# Nanobody substitutions against a CARD domain-containing protein

The target is a CARD domain-containing protein from Eleutherodactylus coqui.

Target sequence: MISYCFLFIFTEKMQDLASATQRLSLREVSCGLSQHHSNHFLDIHLGDLTRLITMVAPVLDDLLPQKLISHEQYHNVHKEKSTEKQMRALYDCTSCLRDVDKDKVIKALRRHNPSSRIWELDSL

Starting nanobody, numbered sequentially along the chain: DVQLVESGGGLVQPGGSLRLSCAASESIYNVNALAWYRQGPGEQRELVAVIYKFVPTKYADSVKGRFTISRDNAKNMVYLLMSNLRPEDTAVYYCNRRRRGPWGQGTQVTVSS

In silico complex, binder last:
Amino acid sequence: MISYCFLFIFTEKMQDLASATQRLSLREVSCGLSQHHSNHFLDIHLGDLTRLITMVAPVLDDLLPQKLISHEQYHNVHKEKSTEKQMRALYDCTSCLRDVDKDKVIKALRRHNPSSRIWELDSL
Amino acid sequence: DVQLVESGGGLVQPGGSLRLSCAASESIYNVNALAWYRQGPGEQRELVAVIYKFVPTKYADSVKGRFTISRDNAKNMVYLLMSNLRPEDTAVYYCNRRRRGPWGQGTQVTVSS
């Protein structure tokens, strides 16, 4: 799970200036805090999301106007050949977001996939 | 690890009300589901109510319309407001974020005249 949501270029610089966890290093860099976002429903339940989500394209149409994904990211997700790959690609685009923005991603997923029992899963 | 401590139980007459509290040791903002369970004498533990971050709350049929679950993320609290209590509501009540333990000590609710 490598996210190259490059807002972290700035974040990585801030954390790299902190010290040797410049070992969160990377040029276009992945989320330098990938372990810190592991608490969110999107992060914890990715496996279930990839199996159970059946509608990704309309989710992208919700997220783009909210600036939660870029036009390039929209295209990269949309071009994937299966919904499983689309969901994985969507995760890669959104794993660096703040928890409040990840909430918006989950709300869009739920809006277009309302019958799934996934929304009632327990968090760890 | 988020620890949850139940309180607010007691002895109450039938038809009365009681509010249970559940204090969390850490932020519950990212906790998707928080629930109250209960276990009566000689019975299995059963789900009473669950509050979710993304979907509407759910209630056991036996308490629907009488109990209200709520959460206050700023105070890291979960509540169960119990109204119109009946003797069959007598149980130890538990707050948990998981369907299986670990369980806290719980808080005893006794509905009796």

All structures and outcomes here are computed estimates of interface quality, and none has been checked by experiment.

## The CDR2 contacts and their neighbors

The first design makes p.Lys58His in the nanobody's CDR2, and the calculation strongly disfavors it. Lys58 forms a salt bridge with target Glu120, whereas the histidine variant has no reliably predicted binding mode. Histidine is shorter and mostly uncharged at neutral pH, so it probably cannot replace that ion pair. The starting sequence remains the working design.

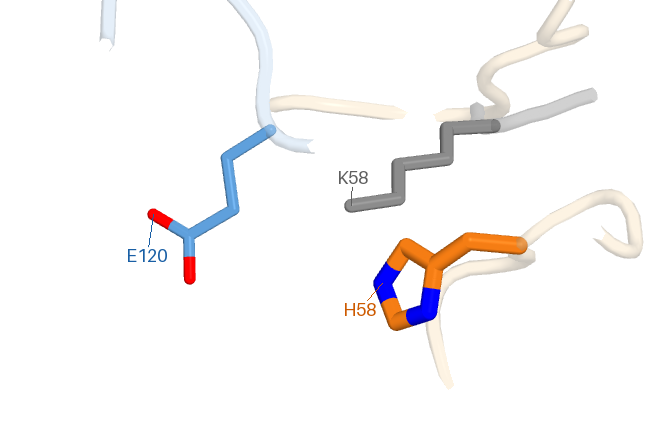
p.Lys58His beside target Glu120, with the old side chain in gray, the new one in orange and target residues in blue. The close-ups each come from a single predicted structure, whose polar contacts are dashed; a bond that most other predictions lack is treated as absent in the text.

Combining p.Ala33Arg, p.Phe54Trp and p.Arg97Lys is computed to be favorable. In CDR2, Trp54 keeps the phenylalanine's contacts with target Phe41, Asp103 and Ile106 and its main-chain hydrogen bond to Arg110, while the larger ring also reaches Lys107. In CDR1, Arg33 grazes the acidic Glu120 and Asp122, where alanine only grazed Asp122. In CDR3, Lys97 trades arginine's packing against Leu124 for a faint contact with Asp122. Broader ring contact and better charge matching are both plausible, but the credit cannot be divided. All three enter the working design.

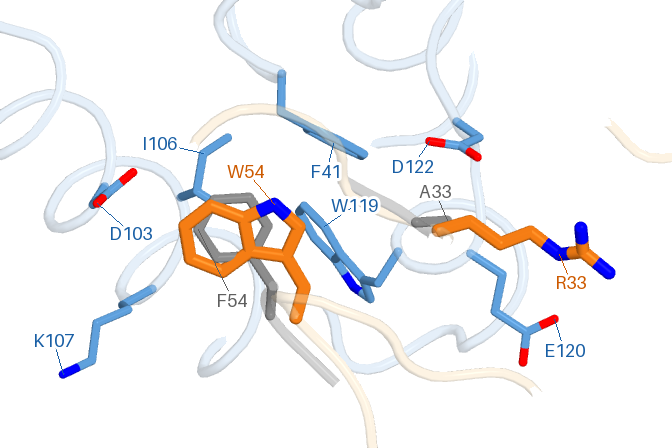
p.Phe54Trp and p.Ala33Arg with target Phe41, Asp103, Ile106, Lys107, Trp119, Glu120 and Asp122.

Next, p.Asn32Ala in CDR1 is strongly disfavored by the calculation. Asn32 rests against target Phe41 and hydrogen-bonds to the backbone of Trp119 and Leu121. A methyl side chain cannot make those bonds, which may be why the model no longer settles on a complex.

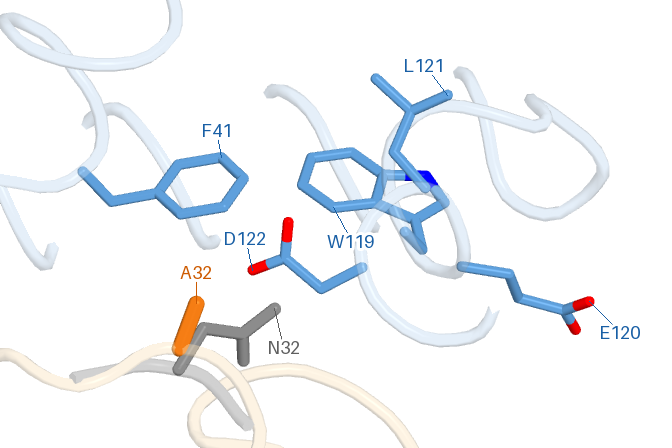
p.Asn32Ala with target Phe41, Trp119 and Leu121.

A design carrying p.Arg33Thr, p.Tyr52Arg and p.Val55Phe is computed to be highly unfavorable. It removes the arginine near the target's acidic pair, the CDR2 tyrosine lying against Glu120, and the compact valine against Trp119. No trustworthy arrangement emerges, so there are no new contacts to inspect, and any of the three could be responsible.

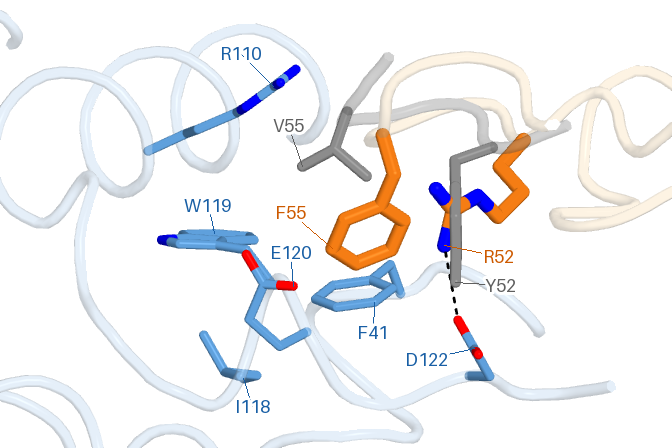
p.Val55Phe and p.Tyr52Arg near target Trp119, Glu120 and Asp122.

With p.Asn32Tyr, the computed result is again very unfavorable, and the nanobody cannot be placed with confidence. Tyrosine could in principle stack with target Phe41, but its hydroxyl sits much farther out than asparagine's amide. Since alanine fares badly too, the likely requirement is a polar group at just the right distance from the target backbone.

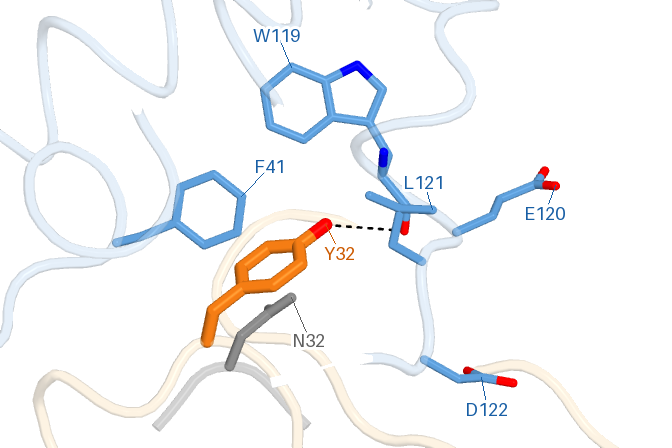
p.Asn32Tyr with target Phe41, Trp119 and Leu121.

## CDR3 and the target's C-terminal loop

The calculation favors p.Lys97Tyr. Lysine only brushes target Asp122, while tyrosine brushes both Asp122 and Leu124. These light contacts explain little, but nearby the nanobody's Arg99 gains a hydrogen bond to the backbone of Glu120. The benefit may therefore be indirect, through the way CDR3 sits. Tyr97 joins the working design.

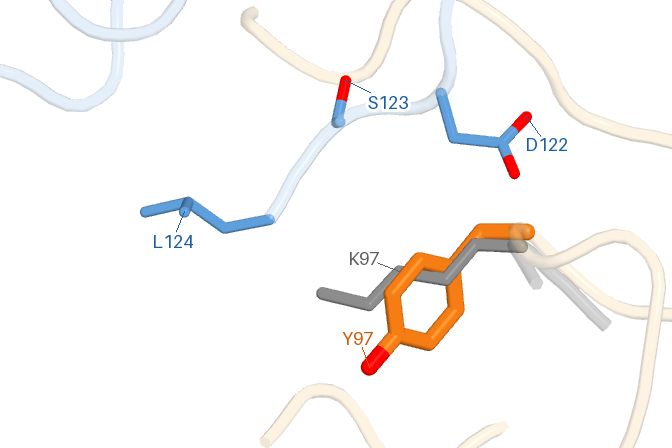
p.Lys97Tyr beside target Asp122, Ser123 and Leu124.

Together, p.Lys58Ala, p.Tyr97His and p.Arg99Thr are computed to be strongly unfavorable. Ala58 has no consistent target contact, so the salt bridge to Glu120 is gone. Thr99 merely skims Asp122, giving up arginine's packing and salt bridge there and its bond to the Glu120 backbone. His97 stays peripheral, near Asp122 and Ser123. The nanobody's Asn30 and Asn32 also lose their main-chain hydrogen bonds to Ser123. Removing positive charge from an acidic surface is a likely cause, though no single substitution is isolated.

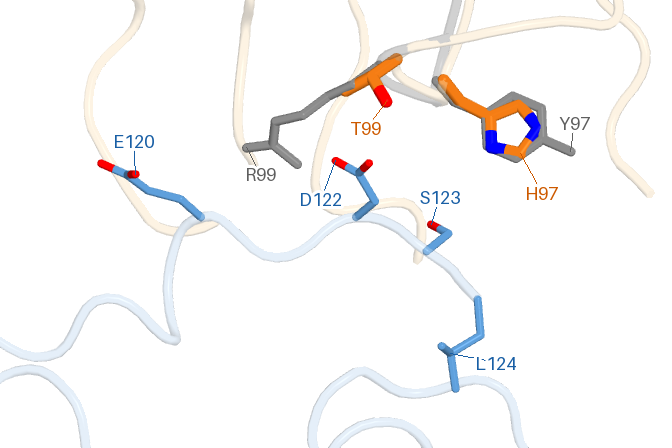
p.Arg99Thr and p.Tyr97His along target Glu120, Asp122, Ser123 and Leu124.

## CDR1 and CDR2 around Phe41 and Glu120

On its own, p.Asn30Thr in CDR1 is heavily disfavored by the calculation. Threonine preserves the packing against target Asn39 and His40 and the main-chain bond to Ser123, but the hydrogen bond to target Asp99 disappears. Its hydroxyl probably cannot reach as far as the amide does, so being small and polar is apparently not enough.

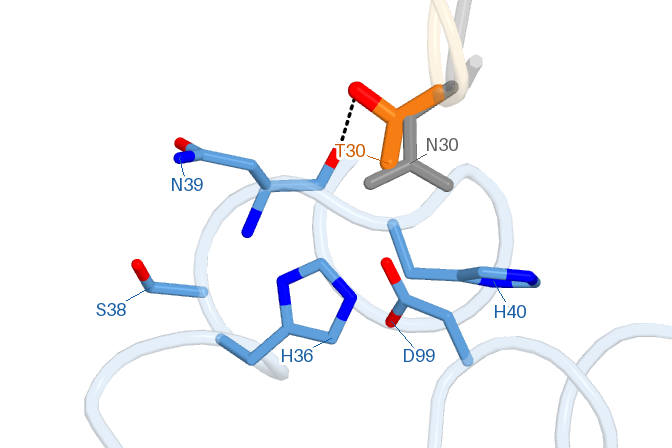
p.Asn30Thr with target Asn39, His40 and Asp99.

In CDR2, p.Tyr52Leu is computed to be very unfavorable. Tyrosine lies against target Glu120, while leucine contacts Asp122 and Ser123 instead. A flat ring may cover the glutamate side chain in a way that a branched aliphatic group cannot.

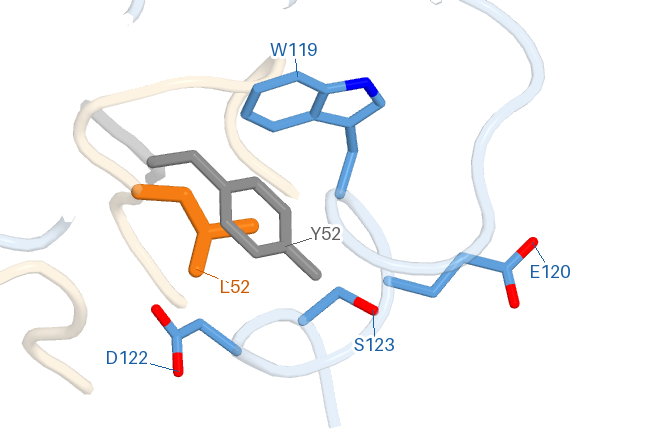
p.Tyr52Leu near target Glu120, Asp122 and Ser123.

A polar replacement at the same site, p.Tyr52Gln, is also strongly disfavored in the calculation. Glutamine makes only glancing contact with target Glu120 and Asp122. The nanobody's Trp54 picks up Trp119 and its Val55 picks up Glu120, but these additions evidently do not compensate. Both replacements give up close packing between position 52 and Glu120, suggesting that the ring's shape matters.

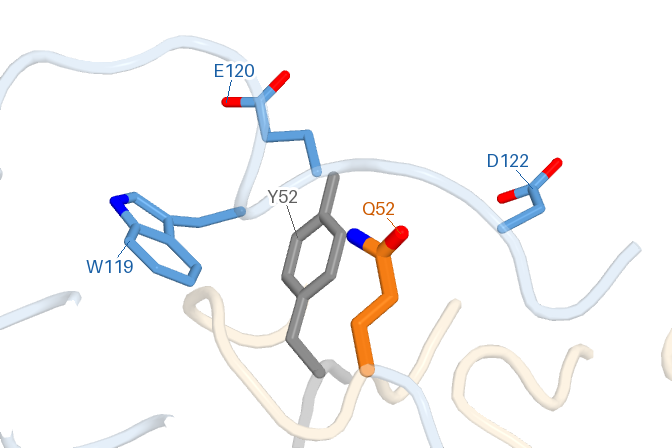
p.Tyr52Gln with target Trp119, Glu120 and Asp122.

The combination of p.Asn30Thr, p.Asn32Met and p.Trp54Ser is computed to be deeply unfavorable. It removes both CDR1 amides, which bond to target Asp99 and the Trp119 and Leu121 backbone, along with the ring spanning Phe41 to Lys107. The prediction yields no dependable complex. Thr30 is already costly alone, so the separate effects of Met32 and Ser54 remain unknown.

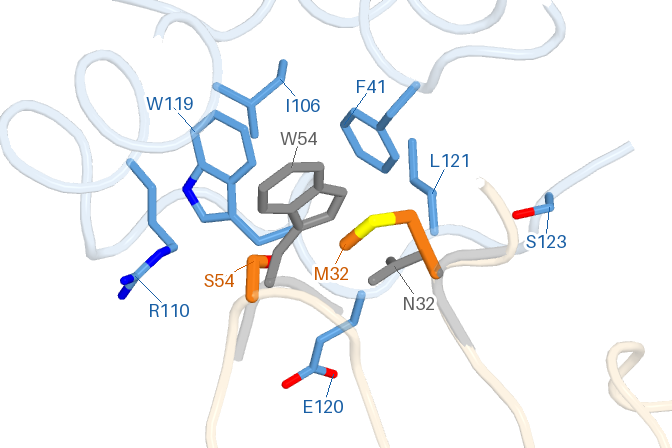
p.Asn32Met and p.Trp54Ser, laid onto the working design's pose, near target Phe41, Ile106, Trp119 and Leu121.

Restoring the original residue with p.Arg33Ala is strongly disfavored by the calculation. Arg33 only grazes target Glu120 and Asp122, and alanine retains a faint contact with Asp122. Yet the nanobody shifts, and its Arg99 loses both the Asp122 salt bridge and the Glu120 backbone bond. Arg33 seems to support the surrounding arrangement, perhaps through its charge, more than its direct contacts suggest.

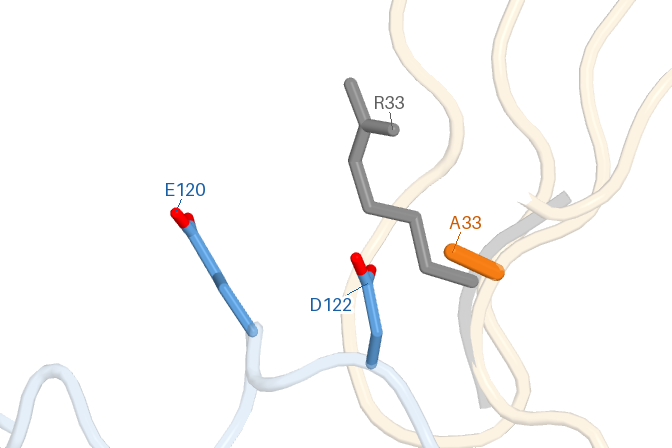
p.Arg33Ala beside target Glu120 and Asp122.

The conservative CDR1 substitution p.Val31Ile is computed to be neutral. Either side chain just skims target Ser123, so the extra carbon appears to find nothing useful to contact. The working design keeps valine.

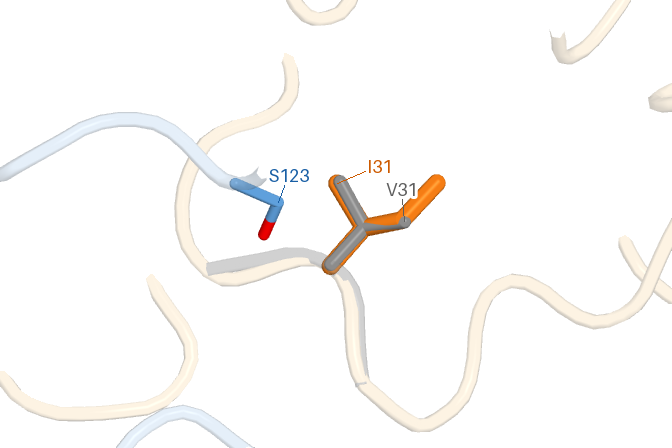
p.Val31Ile beside target Ser123.

For p.Arg33Leu, the calculation is sharply unfavorable and offers no credible binding mode. Leucine restores some of the bulk that alanine lacks, but brings no charge to target Glu120 and Asp122. Together, the two results suggest that this position benefits from arginine's charge or reach, which hydrophobic volume does not replace.

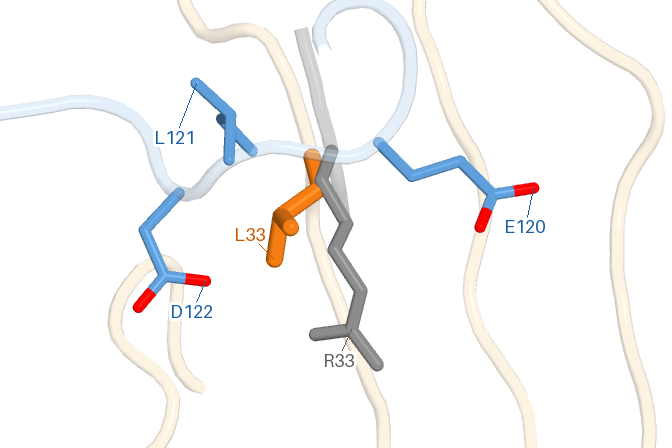
p.Arg33Leu near target Glu120, Leu121 and Asp122.

Trimming CDR2 with p.Val55Ala is favored by the calculation. Alanine still sits against target Trp119, and the neighboring nanobody Trp54 now contacts Trp119 as well. Removing valine's branches may let the two tryptophans settle together. That contact also appears with Gln52, so it seems useful only when the rest of the interface holds. Ala55 is carried into the working design.

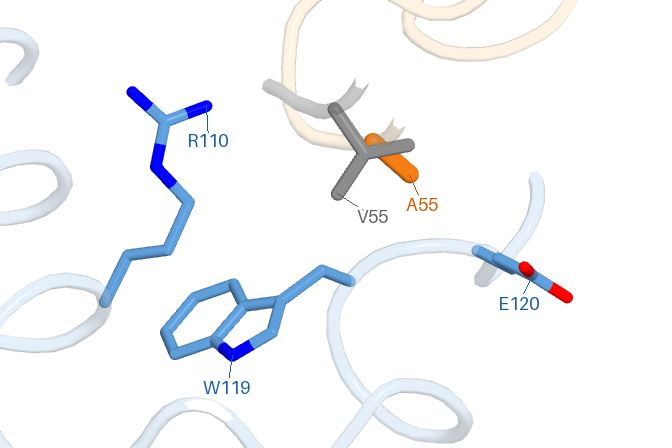
p.Val55Ala with target Arg110, Trp119 and Glu120.

## The loops facing Trp119 to Leu124

Tried in this updated background, p.Asn32Tyr is still computed to be highly unfavorable. Asn32 here touches target Phe41, bonds to the Trp119 and Leu121 backbone, and links to Ser123 through its own main chain. With tyrosine, the placement again becomes uncertain. The changes at nanobody positions 55 and 97 have apparently not made this site accept a large ring.

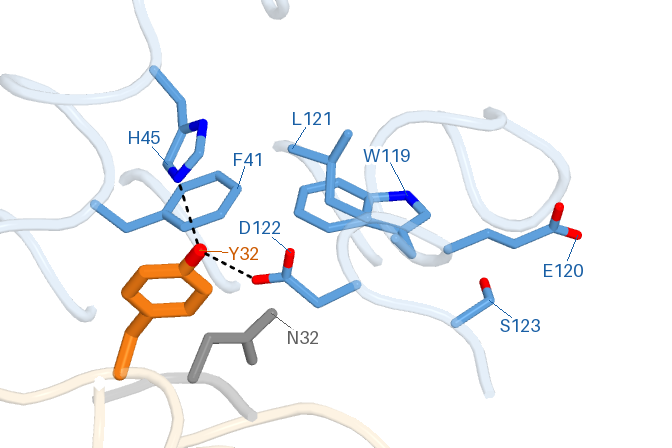
p.Asn32Tyr among target Phe41, Trp119, Leu121 and Ser123.

The calculation strongly disfavors a design with p.Asn32Ser, p.Tyr52Asp and p.Tyr97Lys, and finds no convincing complex. Serine may be too short for Asn32's bonds to the target backbone, and aspartate puts negative charge where Tyr52 meets Glu120. Lys97 reverses an earlier gain, replacing a tyrosine that now only brushes Leu124. Each is a plausible contributor.

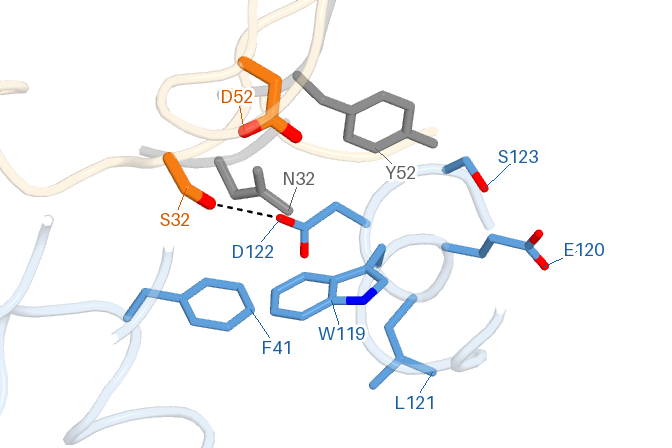
p.Asn32Ser and p.Tyr52Asp near target Phe41, Trp119, Glu120 and Leu121.

In CDR3, p.Tyr97Leu leaves the computed outcome essentially unchanged. Leucine, like tyrosine, makes only light contact with target Leu124. The earlier advantage over lysine thus probably needs neither the aromatic ring nor its hydroxyl, and a sizable uncharged side chain may suffice. Tyr97 stays.

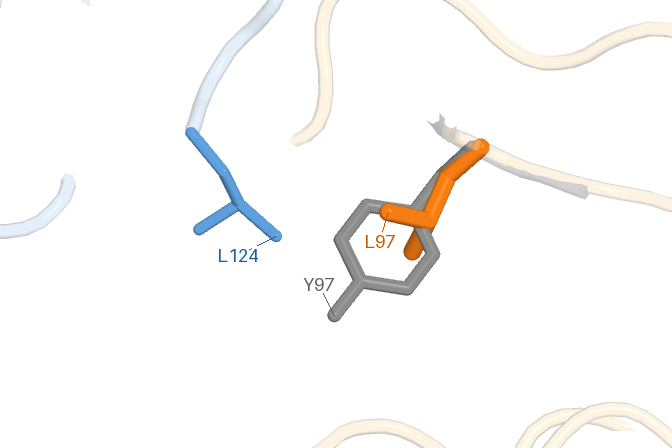
p.Tyr97Leu beside target Leu124.

Introducing p.Asn32Glu, p.Arg33Trp and p.Tyr52Asp together is computed to be severely unfavorable. Asn32's amide, Arg33's charge and Tyr52's ring all leave the surface facing target Trp119 to Asp122, and no reliable docking results. Adding carboxylates and removing a positive charge near Glu120 and Asp122 would be expected to cause repulsion, though crowding by tryptophan could also contribute.

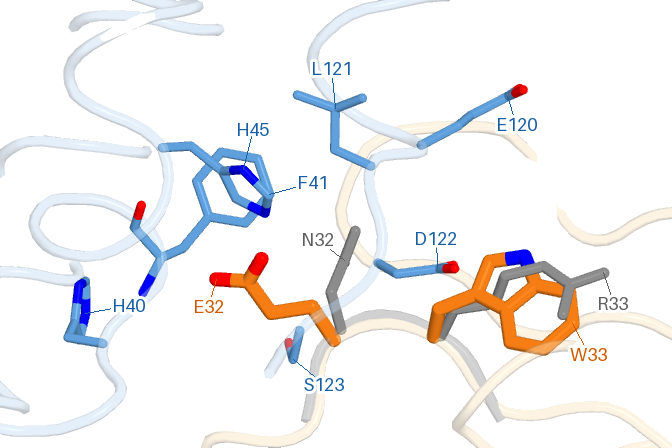
p.Asn32Glu and p.Arg33Trp, laid onto the working design's pose, near target Phe41, Glu120, Leu121 and Asp122.

## The whole interface

The best design overall carries p.Ala33Arg, p.Phe54Trp, p.Val55Ala and p.Arg97Tyr relative to the start. The calculation strongly favors it over the starting nanobody and predicts its interface with confidence.

Final sequence: DVQLVESGGGLVQPGGSLRLSCAASESIYNVNRLAWYRQGPGEQRELVAVIYKWAPTKYADSVKGRFTISRDNAKNMVYLLMSNLRPEDTAVYYCNYRRRGPWGQGTQVTVSS

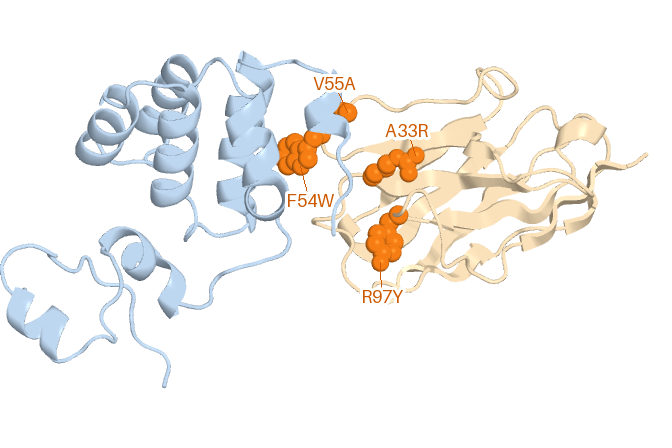
The final complex, with the target in pale blue, the nanobody in pale orange and the side chains that differ from the start as orange spheres.

The predictions favor precisely placed amides in CDR1: Asn30 for target Asp99, and Asn32 for the backbone of Trp119 and Leu121. Around the target's acidic Glu120 and Asp122, they favor long, positive side chains at nanobody positions 33, 58 and 99, with the Tyr52 ring lying against Glu120. The evidence for Arg99 comes from its contacts and a combined substitution, so it is less direct.

On the target's helical face, the favored arrangement has a large aromatic at nanobody position 54 covering Phe41, Asp103, Ile106, Lys107 and Trp119, with a small residue at 55 beside it. Tryptophan's advantage over phenylalanine is never isolated. The nanobody's Tyr29 and Lys53 add a hydrogen bond and a salt bridge to target Asp103, though neither is varied. There is some freedom at position 31, which accepts valine or isoleucine, and at 97, which accepts tyrosine or leucine.

The predictions argue against replacing either CDR1 asparagine, giving up the ring at 52, or stripping positive charge from the surface facing Glu120 and Asp122. Acidic substitutions there also look unpromising, although they appear only in combinations.